The starting design is a 94-residue helical minibinder that lies against strands of its target, the [ribosomal protein bS18]-alanine N-acetyltransferase from Pseudomonadota. Every structure and binding outcome described here is predicted by computation rather than measured.

Target sequence: MRFIELEAKDLPHVQQIDKAANLTPWTLHNYQQSLEDPNHYLLGLVNDNDELIATCVYSLVMDEAEILQLVVDKNFQGNGYGYLLLKQVCNILSQTATQLFLEVRVGNTTAINLYHKLGFNIVGKRKNYYHVNGKYVDAILMAKTFLTFGDEE

Starting design: MSLEELERRVLEEARRQRENFKEVEPEEQKEFFNEVIFDLMDELALRILRGEITVRDALEELREYAEKYSSDPEGDYQHAVDLFRYQLRRALGR

Here is the predicted structure of the unmutated complex.
């Protein structure tokens, strides 16, 4: 298992994995825009056979970070790979971010539990945030604070 | 922005955060997060703005409260910190 920075050549495959695994997949265009954005980062997890297992897109603007998209290939789900990838993202951001935010669909208990294990806590809720299959669905806003010495604001 | 305006924004964001938190799914709401802890957070935020205490002092008070009244002090403290810093960040426009 190793982490890679995603490149333009990877994006069609990333999008295929996303579409197969998520209710609200990103388009290829969304991934291309993130790759060109200087504040966005696209990290992948690959196995020893160079198969792409999981991807995460996150942003960092000043000291605030956000998870923009996280996907685990459906054929590799249930093995803790989402946890492994997001833990690495948290390790990276712990040096430069004060807080990391994300939104998750109400009812996505698997994802919410994964985020709790990584030290995220619920800080709010946004009504009718997602539009899925013709219905509006609420989002839960979660945050993780990176505690450091001298946190005296 | 004046101190008075900042204090008003802190209280407004605090009210919004309470309302949003009450709308969270019941199985995800912790009983620890009631009006008393939210009132404490409001008071701590105002004291920080007034220069009476530091953020570190405020976090220590939150820790002491969780240790005294929570059946899961470490978890509730961390959750309180996430809420408190988010609330304060929004009030400051960051």
């Amino acid at each position: 298992m190793r982490f890679i920075e995603l490149e333009a050549k990877d994006l069609p495959h990333v999008q295929q994995i996303d579409k197969a695994a998520n209710l609200t997949p990103w388009t290829l265009h969304n991934y291309q825009q993130s790759l060109e954005d200087p504040n966005h980062y696209l990290l992948g997890l690959v196995n020893d056979n160079d198969e792409l297992i999981a991807t995460c897109v996150y942003s960092l603007v000043m000291d605030e970070a956000e998870i923009l998209q996280l996907v685990v290939d459906k054929n590799f789900q249930g093995n803790g790979y989402g946890y492994l990838l997001l833990k690495q993202v948290c390790n990276i951001l712990s040096q430069t971010a004060t807080q990391l935010f994300l939104e998750v669909r109400v009812g996505n208990t698997t994802a919410i539990n994964l985020y709790h294990k990584l030290g995220f806590n619920i800080v709010g809720k946004r009504k009718n945030y997602y539009h899925v299959n013709g219905k509006y669905v609420d989002a839960i806003l979660m945050a993780k604070t990176f505690l450091t010495f001298g946190d005296e604001e | 922005m004046s101190l008075e305006e900042l204090e008003r924004r802190v209280l407004e964001e605090a009210r919004r955060q309470r309302e949003n938190f009450k709308e969270v799914e019941p199985e995800e709401q912790k009983e620890f997060f009631n009006e008393v802890i939210f009132d404490l957070m409001d008071e701590l935020a105002l004291r920080i703005l007034r220069g009476e205490i530091t953020v570190r002092d405020a976090l220590e008070e939150l820790r002491e409260y969780a240790e005294k009244y929570s059946s899961d002090p470490e978890g509730d403290y961390q959750h309180a910190v996430d809420l408190f810093r988010y609330q304060l960040r929004r009030a400051l426009g960051r």

Helix 4 of the binder supplies most of the contacts. Its H79 and D82 form hydrogen bonds with the target's strands, while L83 and Y86 rest on a hydrophobic patch around target V123, and R85 and R89 reach acidic side chains. From helix 1, V24 meets target I122. Each trial mutates the working design, meaning the best binder so far.

Trial 1 makes the mutation R85Y in helix 4, where the arginine lies against target Q99 and forms a salt bridge with target D151. The variant ranks better and becomes the working design. Y85 gives up the salt bridge and contacts target T98, Q99 and T145, while binder D82 gains a backbone hydrogen bond to Q99 and binder R94 pairs with target D63. A broad ring may suit this uncharged polar surface better than a flexible, charged chain.

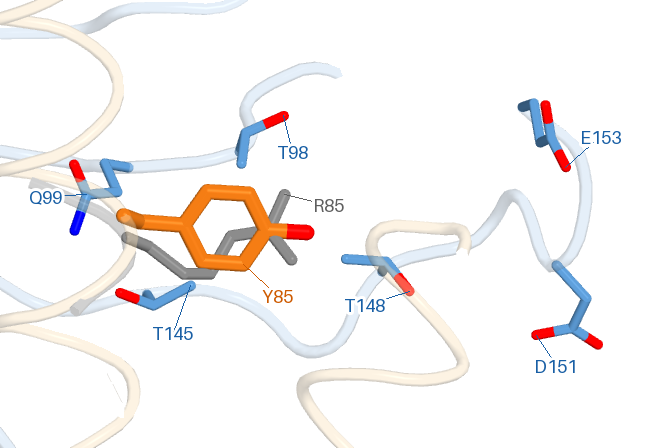
R85Y beside target T98, Q99, T145 and D151, with the old side chain gray, the new one orange and target residues blue. Only one of the repeated predictions is pictured each time, with dashes for its possible hydrogen bonds; the text goes by what most predictions agree on, which may be fewer bonds.

Trial 2 combines N20D, L83F and R89F. Beforehand, N20 touches target G124, L83 touches target V123, and R89 lies against target E64 and T98, with salt bridges to D63 and E64. Predicted binding is far stronger, and all three mutations are kept. D20 only grazes target G124 and K125, F83 stays on V123, and F89 covers target E64, T98 and Q99. Binder R90 now pairs with E64, and binder E23 reaches K125. Possibly the ring at 89 buries more surface while its neighbor takes over the charge pairing, but the credit cannot be divided here.

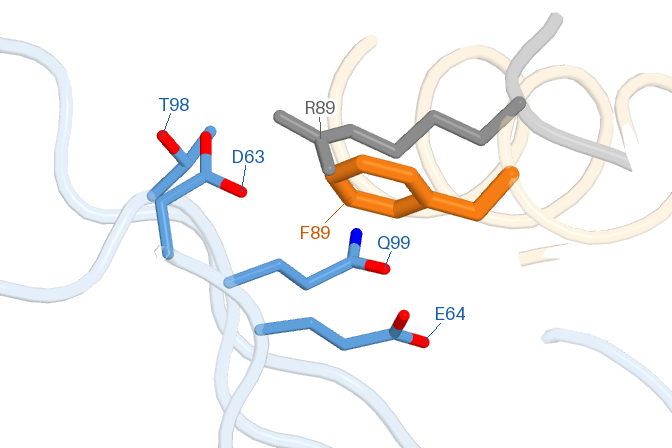
R89F with target D63, E64, T98 and Q99.

In trial 3, H79R replaces a helix 4 histidine that rests on target N121 and hydrogen-bonds to the backbone of target I122. This variant scores far below the working design and is dropped. R79 still touches N121, but the hydrogen bond is gone. A strand's backbone has little freedom to move, so the longer arginine probably cannot place its polar end where the bond requires.

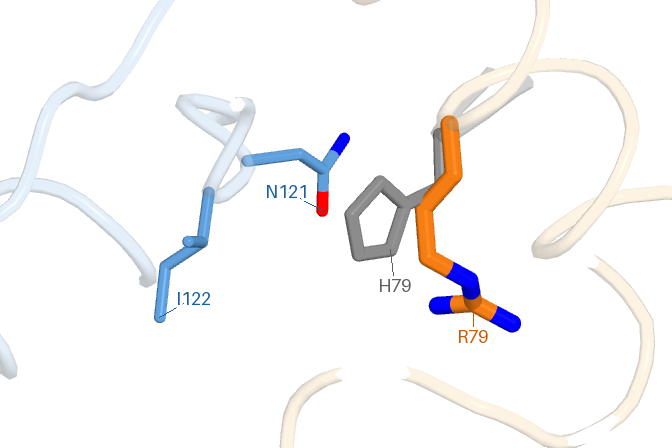
H79R with target N121 and I122.

Trial 4 introduces D20R, Y85R and R90E. D20 sits at the fringe of target G124 and K125, Y85 contacts target T98 and T145, and R90 pairs with target E64. The combination ranks far worse and is discarded. The binder cannot be placed reliably, so its new contacts are unknown. Undoing the helpful tyrosine and putting a negative charge near E64 are both plausible costs.

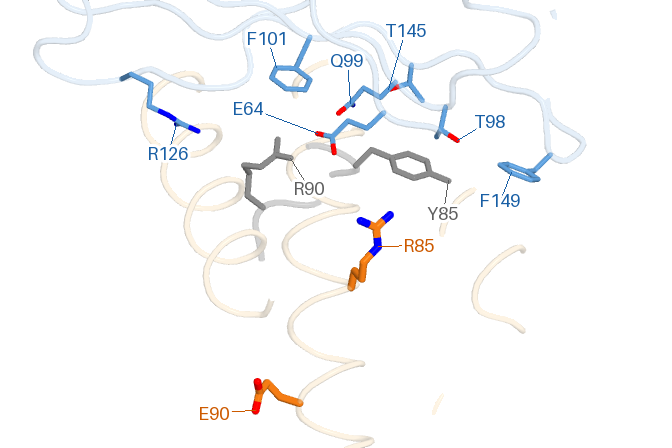
Y85R and R90E, overlaid on the earlier design's pose, near target E64, T98, Q99 and T145.

Trial 5 pairs Y77K with Y86L in helix 4. Y77 has no lasting contact with the target, whereas Y86 spans target F101, V123 and L141. The variant is expected to be a weaker binder, so the working design stands. L86 touches target Q99 and V123 but misses F101 and L141, and binder V24 and F89 also lose contacts. Leucine seems too small to cover this hydrophobic patch, although Y77K may contribute.

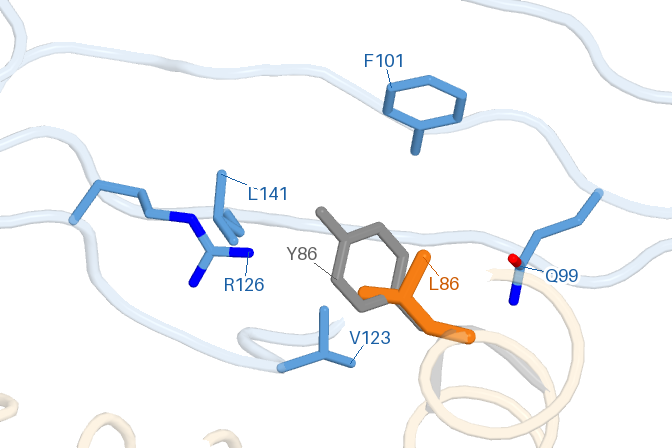
Y86L with target Q99, F101, V123 and L141.

Trial 6 makes P26D and D82P. P26 is in a loop with no regular target partner. D82 hydrogen-bonds to target N121 and T145, including the latter's backbone, bonds to target Q99 through its own backbone, and lies against target A143 and K144. Predicted binding is far weaker, and neither mutation is kept. No dependable model of the complex emerges. Proline lacks both the carboxylate and a backbone NH, so it could remove polar contacts and distort helix 4, though the loop change is not tested separately.

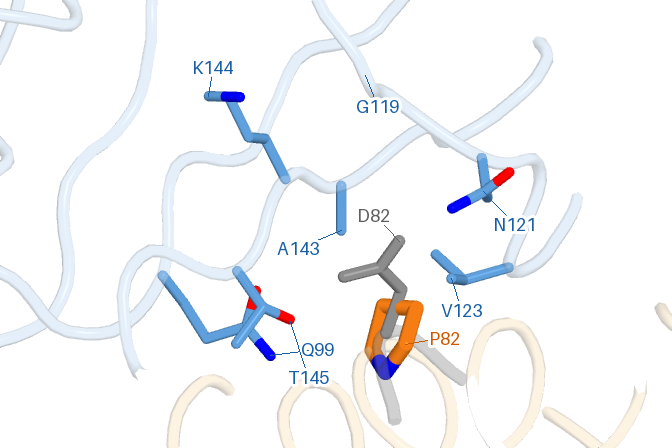
D82P with target Q99, N121, A143 and T145.

Trial 7 changes the same hydrogen-bonding aspartate with D82R and adds F89L, where the ring contacts target E64, T98 and Q99. By the score the pair is far inferior, and it is set aside. The binder's placement is again uncertain. A long, positive side chain is probably a poor substitute for a short hydrogen-bond acceptor, but losing the ring may matter too.

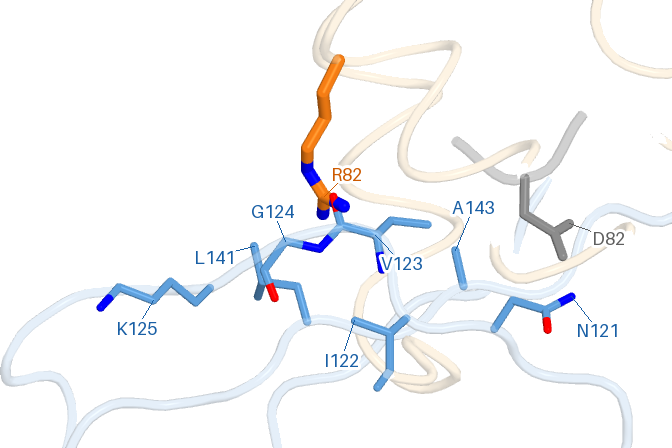
D82R, overlaid on the earlier design's pose, near target N121, V123, L141 and A143.

Trial 8 makes D82A alone, removing the carboxylate that engages target N121 and T145. The variant ranks far worse, and D82 stays. A82 retains only a contact with target A143. Farther along the helix, F89 loses target T98 and R90 loses its salt bridge to target E64. Since alanine is small and favors helices, a clash or a broken helix is unlikely, which points to the aspartate's hydrogen bonds as an anchor. Their loss would also fit the proline and arginine results.

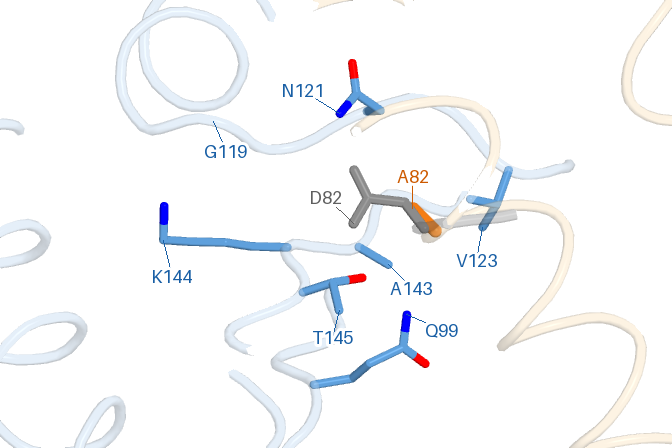
D82A with target N121, A143, K144 and T145.

In trial 9, F83L restores the original residue at a position facing target V123. The score is about the same, and the working design keeps F83. Leucine also contacts V123, and binder V81 picks up target L147. Either hydrophobic side chain appears adequate, suggesting that the gain in trial 2 owes more to the other mutations.

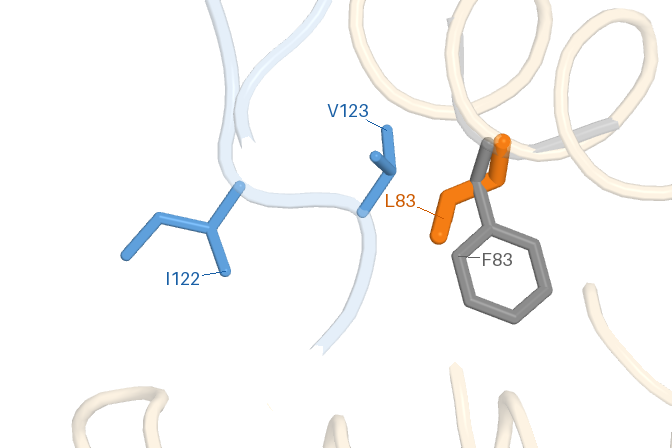
F83L with target I122 and V123.

Trial 10 combines E23G in helix 1 with R94G at the binder's C terminus. E23 leans on target K125, and R94 forms a salt bridge with target D63. Predicted binding is essentially unchanged, and the glycines are not adopted. Both contacts disappear, G94 just brushes target E64, and binder R56 gains a salt bridge to target E152. These peripheral contacts may be worth little, or the new pair may offset their loss.

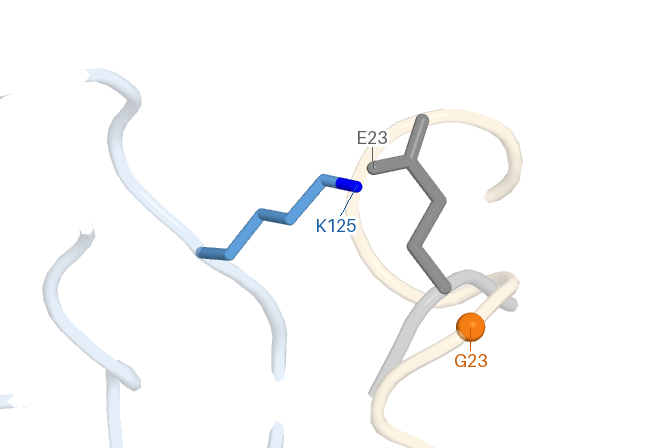
E23G with target K125.

Trial 11 makes F21V in helix 1 and R56F in helix 3. F21 rests on target I122, while R56 has no persistent contact in the working design. The variant scores below that design and is not retained. V21 touches target V123 and G124 instead of I122, and F56 finds no steady partner. Valine may lack the reach of the ring, though an effect of R56F cannot be excluded.

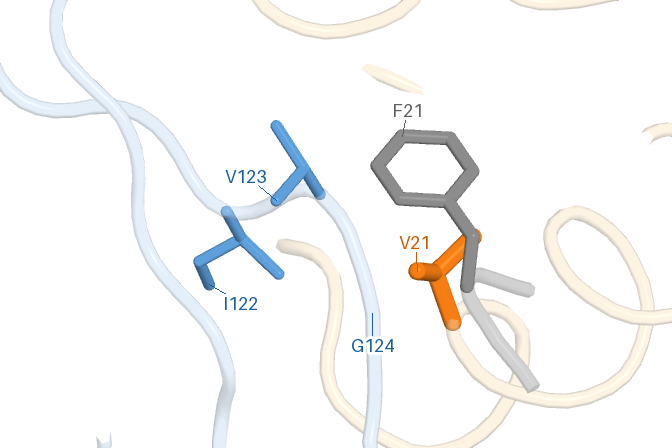
F21V with target I122, V123 and G124.

Trial 12 joins E25I, at a loop position without stable target contact, to F83L, which faces target V123. This variant is superior by the score, and both mutations carry forward. L83 keeps the V123 contact, and I25 still does not engage the target. Because F83L alone makes little difference, E25I is the likely source of the gain, but the contacts do not explain it.

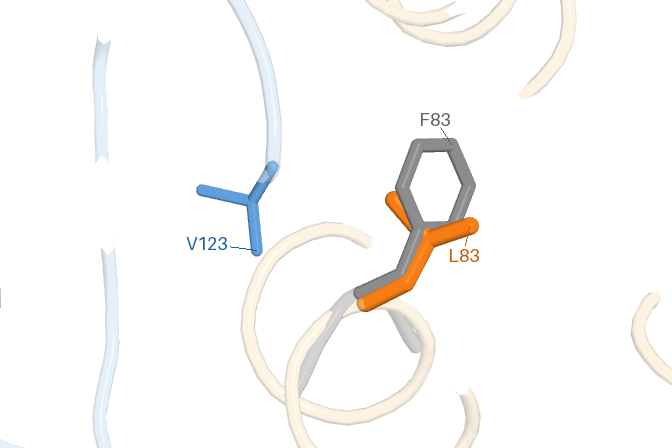
F83L with target V123.

Trial 13 brings A14L in helix 1 together with L59K and Y65R in helix 3. Of the old residues, only L59 reaches the target, with a glancing touch on L147. The result is expected to be a stronger binder and becomes the working design. K59 lies against target D151 and forms a salt bridge with it, while L14 and R65 make no consistent contact. Binder D20 loses target K125, and F89 loses target Q99. The new charge pair is an appealing explanation, but the other mutations could act through the binder's own fold.

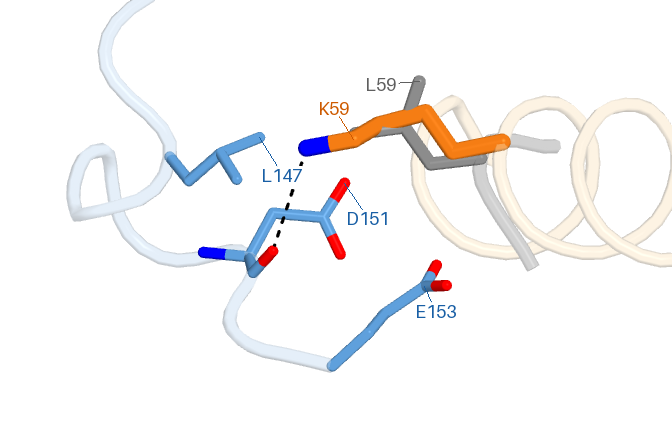
L59K with target L147, D151 and E153.

Trial 14 tests R90M in helix 4, where the arginine by now only skims target F101. The two designs rank about level, so R90 remains. M90 settles against F101, while binder K59 loses its salt bridge to target D151. A hydrophobic gain may balance an electrostatic loss, or neither may count for much.

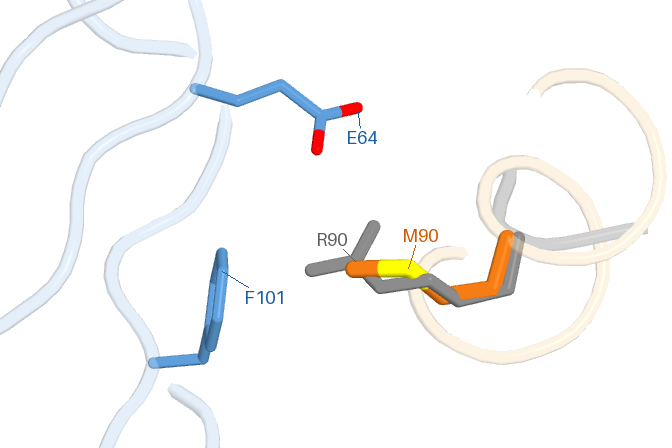
R90M with target E64 and F101.

Trial 15 combines F21L and H79E. F21 now stretches across target I122, V123 and G124, and H79 holds its contact with target N121 and its hydrogen bond to the I122 backbone. Predicted binding is much weaker, and the pair is rejected. L21 keeps only V123, E79 keeps only N121, and binder E23 loses target K125. New contacts with target F149, from binder V55, K59 and Y85, evidently do not compensate. The missing hydrogen bond echoes H79R and the lost I122 contact echoes F21V, so either mutation could be responsible.

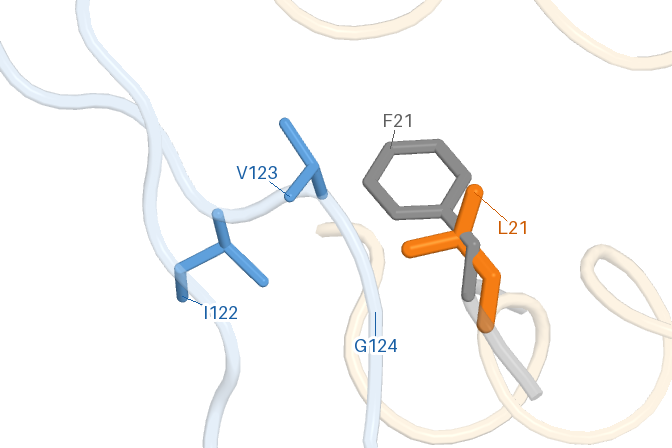
F21L with target I122, V123 and G124.

Trial 16 makes F21Y and V24L in helix 1. F21 covers target I122, V123 and G124, and V24 nestles among target I122, G124, K125 and I140. The variant scores far below the working design and is not kept. Y21 loses G124, L24 loses I140, and binder E23 again parts from K125. Both side chains grow only a little, which suggests a close fit with little spare room, although their effects are not separated.

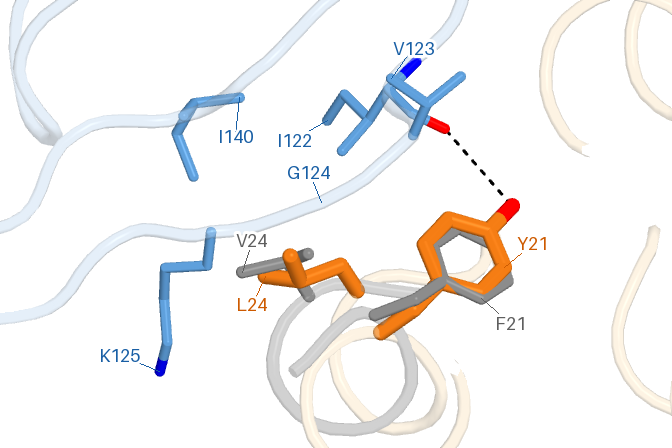
F21Y and V24L with target I122, V123, G124, K125 and I140.

The best design overall is the one from trial 13, which differs from the start by A14L, N20D, E25I, L59K, Y65R, R85Y and R89F. It ranks far better than the starting design, and its interface is predicted with confidence.

Final design: MSLEELERRVLEELRRQREDFKEVIPEEQKEFFNEVIFDLMDELALRILRGEITVRDAKEELRERAEKYSSDPEGDYQHAVDLFYYQLFRALGR

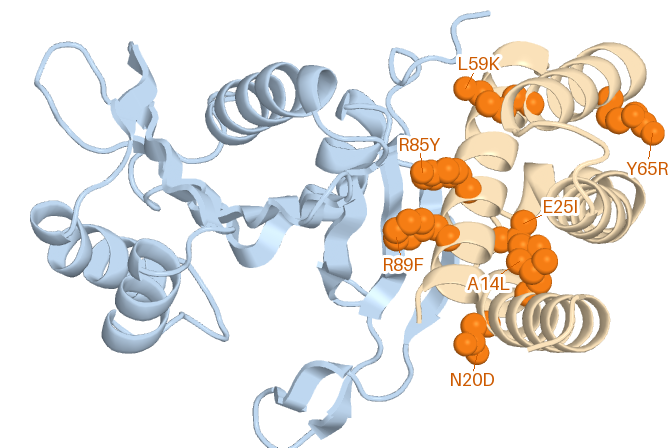
The final complex, with the target pale blue, the binder pale orange and the side chains that differ from the start as orange spheres.

Against this target, the predictions favor precise hydrogen bonds to the strands, surrounded by well-fitted rings and hydrophobic side chains. The clearest preferences are for aspartate at binder position 82, engaging target N121 and T145, and histidine at 79, reaching the backbone of target I122. Tyrosine is preferred to arginine at 85, beside target T98 and Q99, while either leucine or phenylfarbitrary at 83 serves against target V123. Combined mutations give less direct support for binder Y86 over target F101, V123 and L141, for F89 beside target E64, and for F21 and V24 along target I122 to K125.

At the edges, the favored design has K59 near target D151 and I25 in the binder's loop, but individual salt bridges appear exchangeable. The predictions argue against replacing binder D82 or H79 and, more tentatively, against shrinking the rings at 21 and 86, enlarging the pair at 21 and 24, or placing a negative charge at 90 next to target E64.